# Reading a minibinder's interface with YbeY, swap by swap

The starting design is a 73-residue helical minibinder that lays its first two helices against the endoribonuclease YbeY from Desulfosarcina.

Target sequence: MNILIENQQTRHTLSESMIWETAGCILRALDLPDAQLSILIVDDDRIAELNETYLNHQGPTNVISFPMREGLFADITPELLGDVVISADTAFSEARDAEMAFITRFNELLVHGILHLVGYDHVHSEEEAKVMEEKAQWLMTLIEKADTHESGHRR

Starting binder: SLEERAKRRRFVIANAKNIGLKLKIRAKLEIIEGGIEEAREMAEDGEGVEEVEEELEEMADEVVEEAERELAQ

Folding the sequences together gives this model.
Amino acid sequence: MNILIENQQTRHTLSESMIWETAGCILRALDLPDAQLSILIVDDDRIAELNETYLNHQGPTNVISFPMREGLFADITPELLGDVVISADTAFSEARDAEMAFITRFNELLVHGILHLVGYDHVHSEEEAKVMEEKAQWLMTLIEKADTHESGHRR
Amino acid sequence: SLEERAKRRRFVIANAKNIGLKLKIRAKLEIIEGGIEEAREMAEDGEGVEEVEEELEEMADEVVEEAERELAQ
């Protein structure tokens, strides 16, 4: 298991060690103990640039996934999942608007981003969206259980 | 082997920290690796394109080696 984390923003406080532990929990629950993934935390300006440049959409978004489990040679490196890019600015405003903790919303976006990397999709049918949502809810339950047992998990 | 070369390329990309460079390199490789697949299919049909396939493999390796040099700066 190899989880690469880069935090490129300073507006919102996030623990890289907690993100690492959360992503590890998700990967173990998905039976991917040898997986590698990259997590990039950015601001709205940076994610808008990526969204416009690579997805041809305007403006910021909450999460973008760039999967590596596609293309001609994907089958020889199934452990390489790709990249999840999260805007901490959008995660914060969504948490505020939904009256939930920032870290809870951040973890929801991380779960959705990882599920996209492993091949879940919600745009083609209601059945796919329901399956993905059920998996996401199950993962959030596991993350919350791990948090209550973590002695170093403060605040 | 061809699998080892492709595996090396994919790990170099996966370990790159610059998301913009990573995505640019992936876009270039998608084109080249598409050509490799086409050349392989033609060779299986007996069309004698093995030299083209190796040339494309060398191009793919060079794209990744150039990226490694940029990341080392």

All the structures and binding effects described here are computed predictions rather than measurements.

Binder helix 1 follows a largely hydrophobic stretch of YbeY that includes M68, F73, I76, T77 and L80. Helix 2 crosses the target's strand residues L40, F66 and D83, meets its helical L50 and Y54, and extends to its loop residue L72. Each mutant is built on the best design so far, the incumbent, and compared with it.

## 1. What does K22→E do?

Binder K22, on helix 2, rests against target D83 and forms a salt bridge with it.

Result: Predicted binding is much weaker, and the starting design stays. The model cannot place this mutant reliably, but a likely cause is that glutamate turns attraction to the aspartate into repulsion.

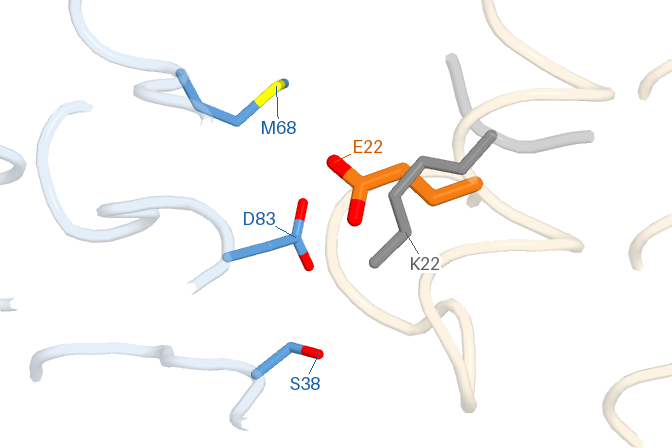
K22→E near target S38, M68 and D83, with the old side chain gray, the new one orange and target residues blue. Only one of the repeated predictions is pictured each time, with dashes for its possible hydrogen bonds; the text counts only contacts that most of the models share.

## 2. How does E37→I fare?

Binder E37, farther along helix 2, lies against target L72.

Result: The swap is expected to help, and this mutant becomes the incumbent. Isoleucine touches target L72 and F73, and binder L2 also picks up F73. These greasy loop residues probably prefer a hydrocarbon neighbour to a carboxylate.

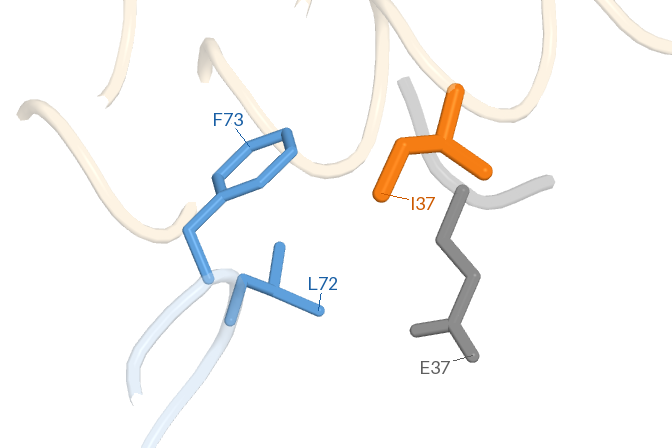
E37→I beside target L72 and F73.

## 3. What happens with R10→N and E30→D?

Binder R10 lies along target M68, F73, A74 and T77, hydrogen bonding to T77 and the M68 backbone. Binder E30 only grazes target L72.

Result: The pair is predicted to weaken binding and is dropped. Asparagine keeps the bond to target T77 and finds the F73 backbone, but loses the M68 bond and the packing on F73 and A74. Arginine's reach may matter, though the two swaps cannot be separated.

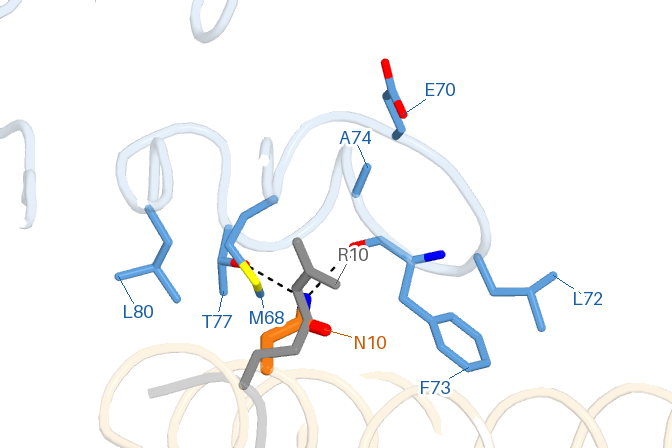
R10→N among target residues including M68, F73, A74 and T77.

## 4. What about R10→W with E30→V?

The same binder positions turn hydrophobic: R10, bonded to target M68 and T77, and E30, at the fringe of target L72.

Result: This mutant is far less likely to bind, by the model. Tryptophan retains only packing on target M68, and valine has no consistent partner. The missing hydrogen bonds are a plausible cause, although the valine could contribute.

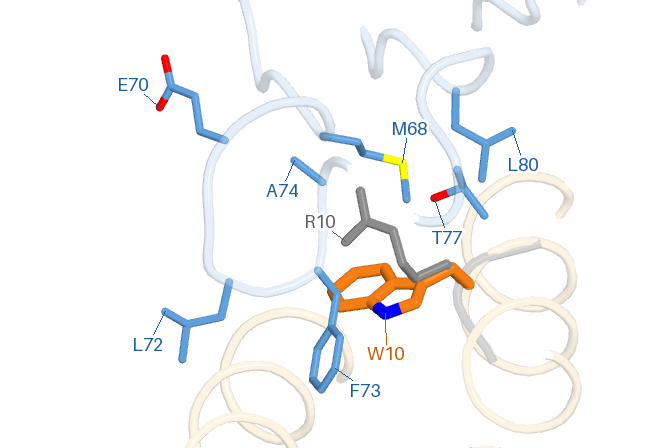
R10→W with nearby target residues, including M68, F73 and T77.

## 5. How does K22→F change things?

An aromatic ring replaces the binder lysine that pairs with target D83.

Result: The swap is expected to hurt badly, and no dependable bound arrangement emerges. Since a neutral replacement suffers along with the acidic one, losing lysine's salt bridge may be costly even without repulsion.

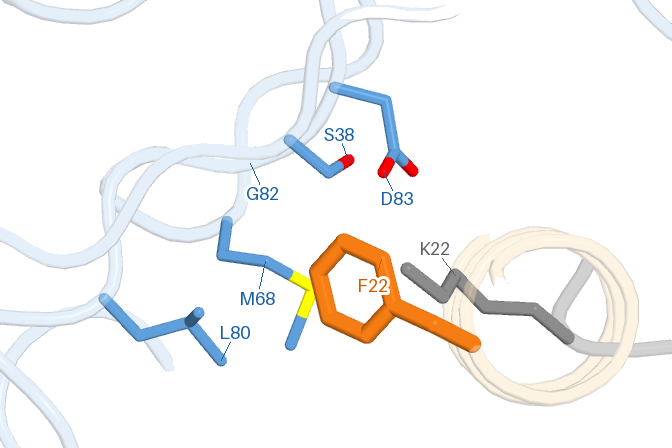
K22→F near target S38, M68, L80, G82 and D83.

## 6. What does K7→L do?

In the incumbent, binder K7 on helix 1 leans on target T77.

Result: Predicted binding is far weaker. Leucine only brushes target I76 and T77. A shorter, branched side chain may fit less well, but the contact change is small for so large an effect.

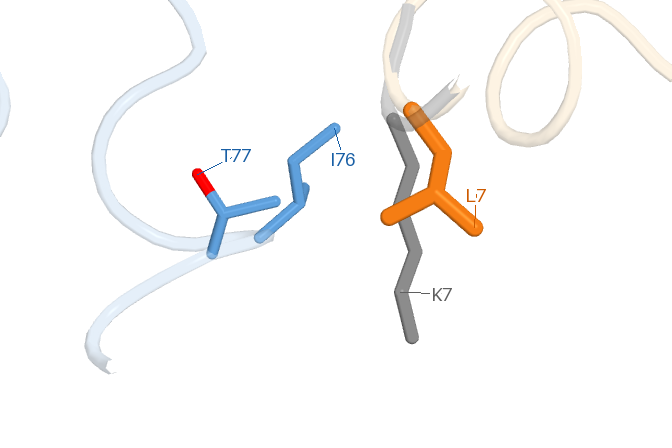
K7→L beside target I76 and T77.

## 7. Does L23→I make a difference?

Binder L23 sits against target Y54 and F66. Isoleucine has the same size but branches closer to the backbone.

Result: The swap is predicted to weaken binding. Isoleucine touches the same rings, so the contacts offer no explanation. Its shape may suit the helix or the aromatic surface less well.

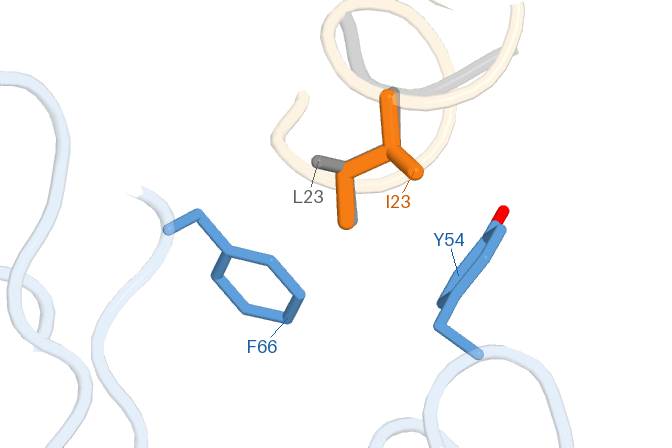
L23→I against target Y54 and F66.

## 8. How do F11→Y and A14→L fare together?

On helix 1, binder F11 covers target T77, E79 and L80, while binder A14 nestles against target M68 and L80.

Result: Together they are expected to hurt, and neither is kept. Tyrosine adds a hydrogen bond to target E79, and leucine reaches target Q36, L37 and G82. However, binder N15 loses its bond to target Q36. The added bulk may displace neighbouring interactions, with neither swap singled out.

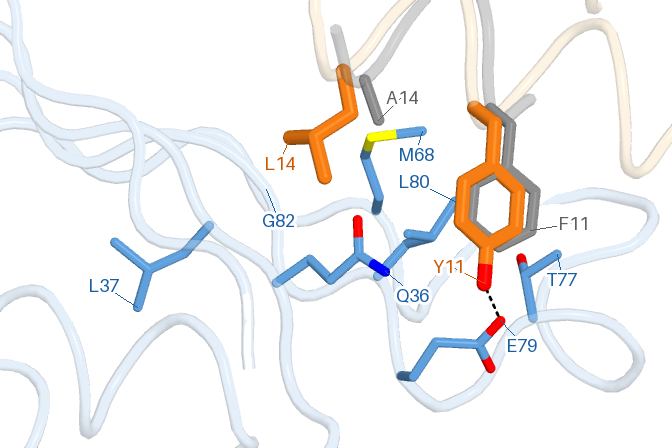
F11→Y and A14→L amid target residues including Q36, M68, E79 and L80.

## 9. What happens with K7→N?

The binder lysine resting on target T77 now becomes a short, neutral, polar residue.

Result: By the model, this mutant is much less likely to bind. Asparagine still touches target T77, so contacts do not account for the drop. Both replacements at this position remove length and positive charge, and either could matter.

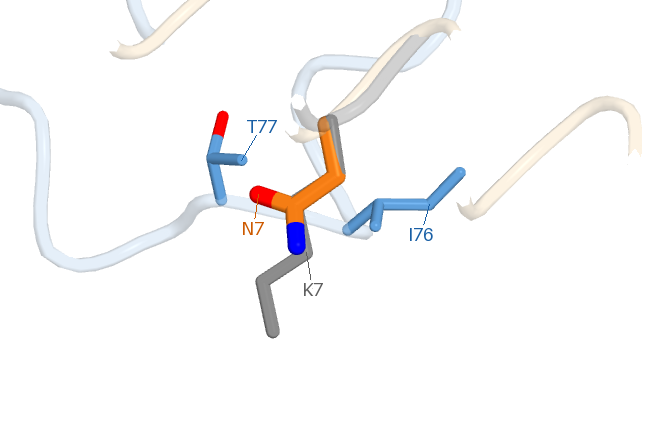
K7→N next to target I76 and T77.

## 10. What about E3→M with L23→F?

Binder E3 touches target I76, and binder L23 meets target Y54 and F66.

Result: Predicted binding is stronger, and both swaps join I37 in the new incumbent. Methionine stays on target I76. Phenylalanine keeps target Y54 and F66 while extending to L40, L50, D83 and V85. The ring appears to fill a mostly hydrophobic hollow between the target's helix and strands. Methionine may also suit its nonpolar neighbour, so the credit belongs to the pair.

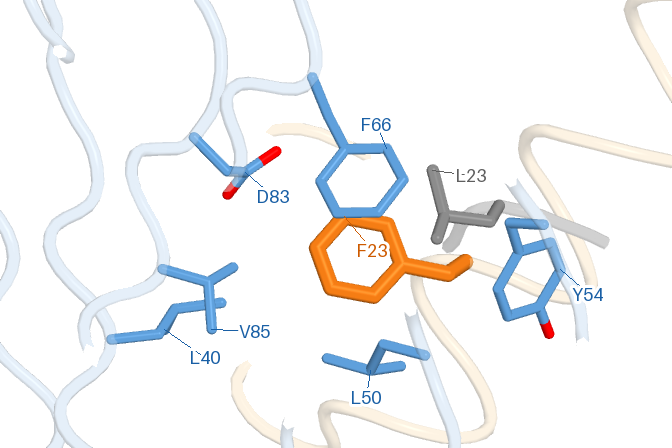
L23→F among target L40, L50, Y54, F66, D83 and V85.

## 11. What does K24→E do?

In the new incumbent, binder K24 hydrogen bonds through its backbone to target Y54.

Result: The charge reversal is expected to hurt, so lysine stays. The backbone bond survives, leaving the loss unexplained by contacts. Longer-range electrostatics could be involved.

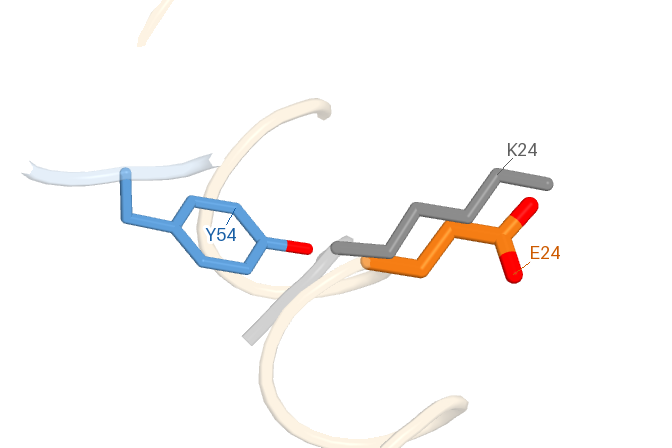
K24→E beside target Y54.

## 12. How do F23→I and K24→E combine?

Binder F23 occupies the hollow around target L40, L50 and V85, next to binder K24 and its backbone bond to target Y54.

Result: The combination is predicted to weaken binding sharply. Isoleucine reaches only target Y54 and F66, and the glutamate barely meets Y54. The penalty exceeds that of K24→E alone, suggesting an added cost from removing the ring.

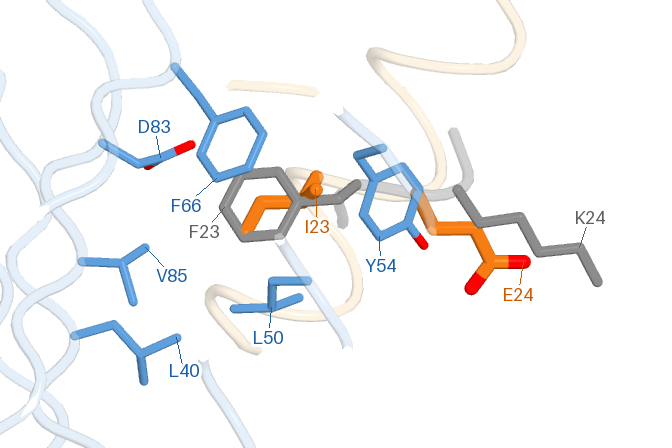
F23→I and K24→E with target L40, L50, Y54, F66, D83 and V85.

## 13. What happens with K22→R and R40→L?

Binder K22 forms the salt bridge to target D83, while binder R40 just skims target L72.

Result: Predicted binding is much weaker. Arginine preserves the bridge and leucine makes no lasting contact, but binder F23 loses target L40 and D83. The larger charged group may disturb the neighbouring ring, though R40→L could also be responsible.

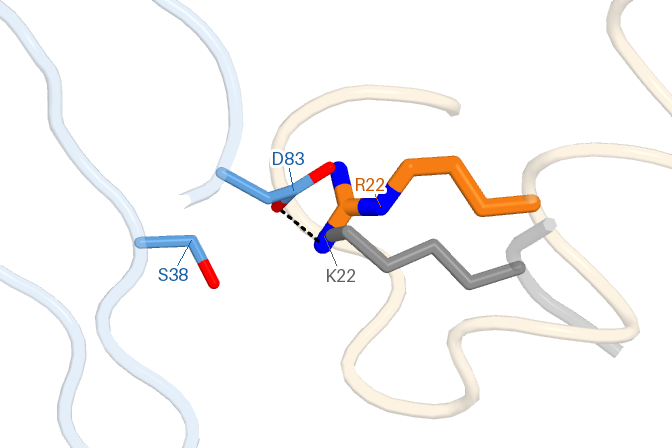
K22→R near target S38 and D83.

## 14. How does I19→P fare with F23→I?

Binder I19 contacts target Q8, L40 and L50, one helical turn from binder F23 in its hollow.

Result: The model makes this mutant far less likely to bind. Proline holds only target L40, and isoleucine only target Y54 and F66. The swaps probably thin the same hydrophobic patch, and proline may also alter the backbone.

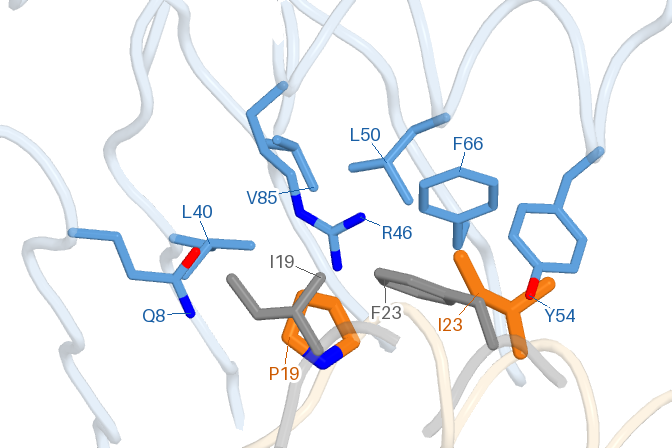
I19→P and F23→I with target residues including Q8, L40, L50, Y54 and F66.

## 15. What about G20→E with A27→N?

Binder G20 makes glancing contact with target R46 and Y54, and binder A27 rests on that same tyrosine.

Result: These swaps are expected to hurt greatly. Glutamate gains a salt bridge to target R46 and packs against Y54, but comes close to the target's negative E49. Asparagine loses alanine's contact, and binder F23 slips from target L40 and D83. Repulsion, crowding or lost packing could each outweigh the new bridge.

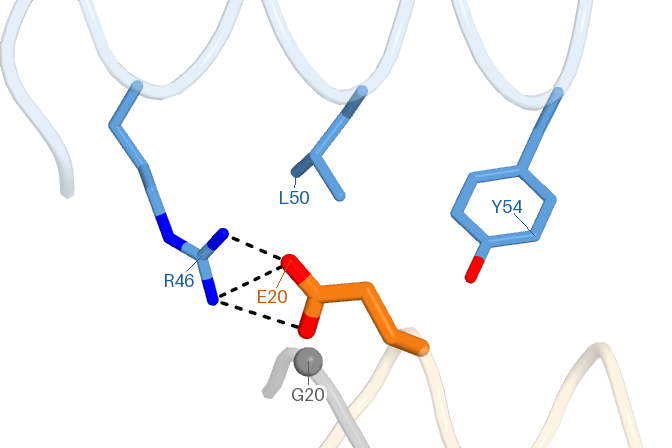
G20→E near target R46, L50 and Y54.

## 16. What does F23→I do alone?

The only change is to the binder ring that touches target L40, L50, Y54, F66, D83 and V85.

Result: Predicted binding is far weaker, and the incumbent stands. Isoleucine keeps target Y54, F66 and D83 but misses L40, L50 and V85. This swap is enough for a large loss, probably because it leaves the hollow underfilled.

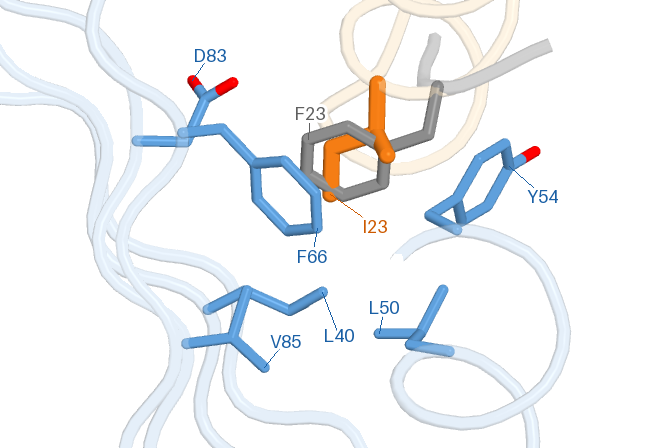
F23→I among target L40, L50, Y54, F66, D83 and V85.

## What YbeY wants from a binder

The best design is mutant 10, carrying E3→M, L23→F and E37→I. Its predicted binding is much stronger than the starting design's, and its interface is modelled with confidence.

Final binder: SLMERAKRRRFVIANAKNIGLKFKIRAKLEIIEGGIIEAREMAEDGEGVEEVEEELEEMADEVVEEAERELAQ

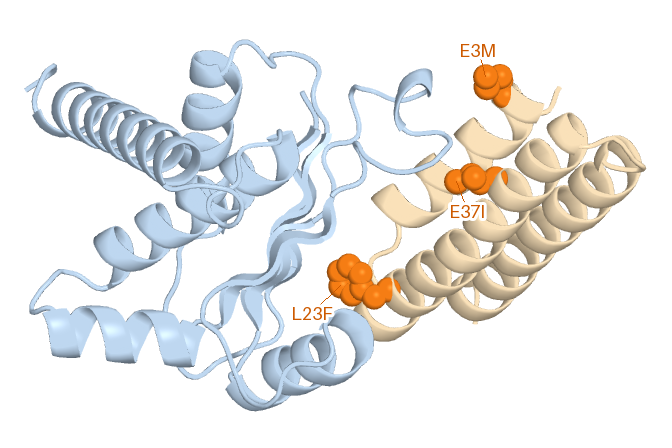
The final complex, with the target pale blue, the binder pale orange and the side chains changed from the start as orange spheres.

On helix 2, the predictions favor a large hydrophobic ring at binder position 23, reaching past target Y54 and F66 to L40, L50 and V85. Binder I19 extends that patch, with small G20 and A27 alongside. They also favor lysine at 22 opposite target D83, and a nonpolar side chain at 37 against the target's L72 loop.

On helix 1, the favored design keeps the long, hydrogen-bonding R10 against target M68 and T77. Binder F11 and compact A14 cover target L80, binder N15 bonds to target Q36, and binder M3 meets target I76. Lysine is preferred over the replacements tried at binder positions 7 and 24, for reasons the contacts leave open.

The predictions argue against isoleucine at 23 and against removing the positive charge at 22. More tentatively, since those swaps came in pairs, they discourage replacing R10, putting proline at 19, or adding bulk at 14 and 20. A new hydrogen bond or salt bridge does not by itself make predicted binding stronger.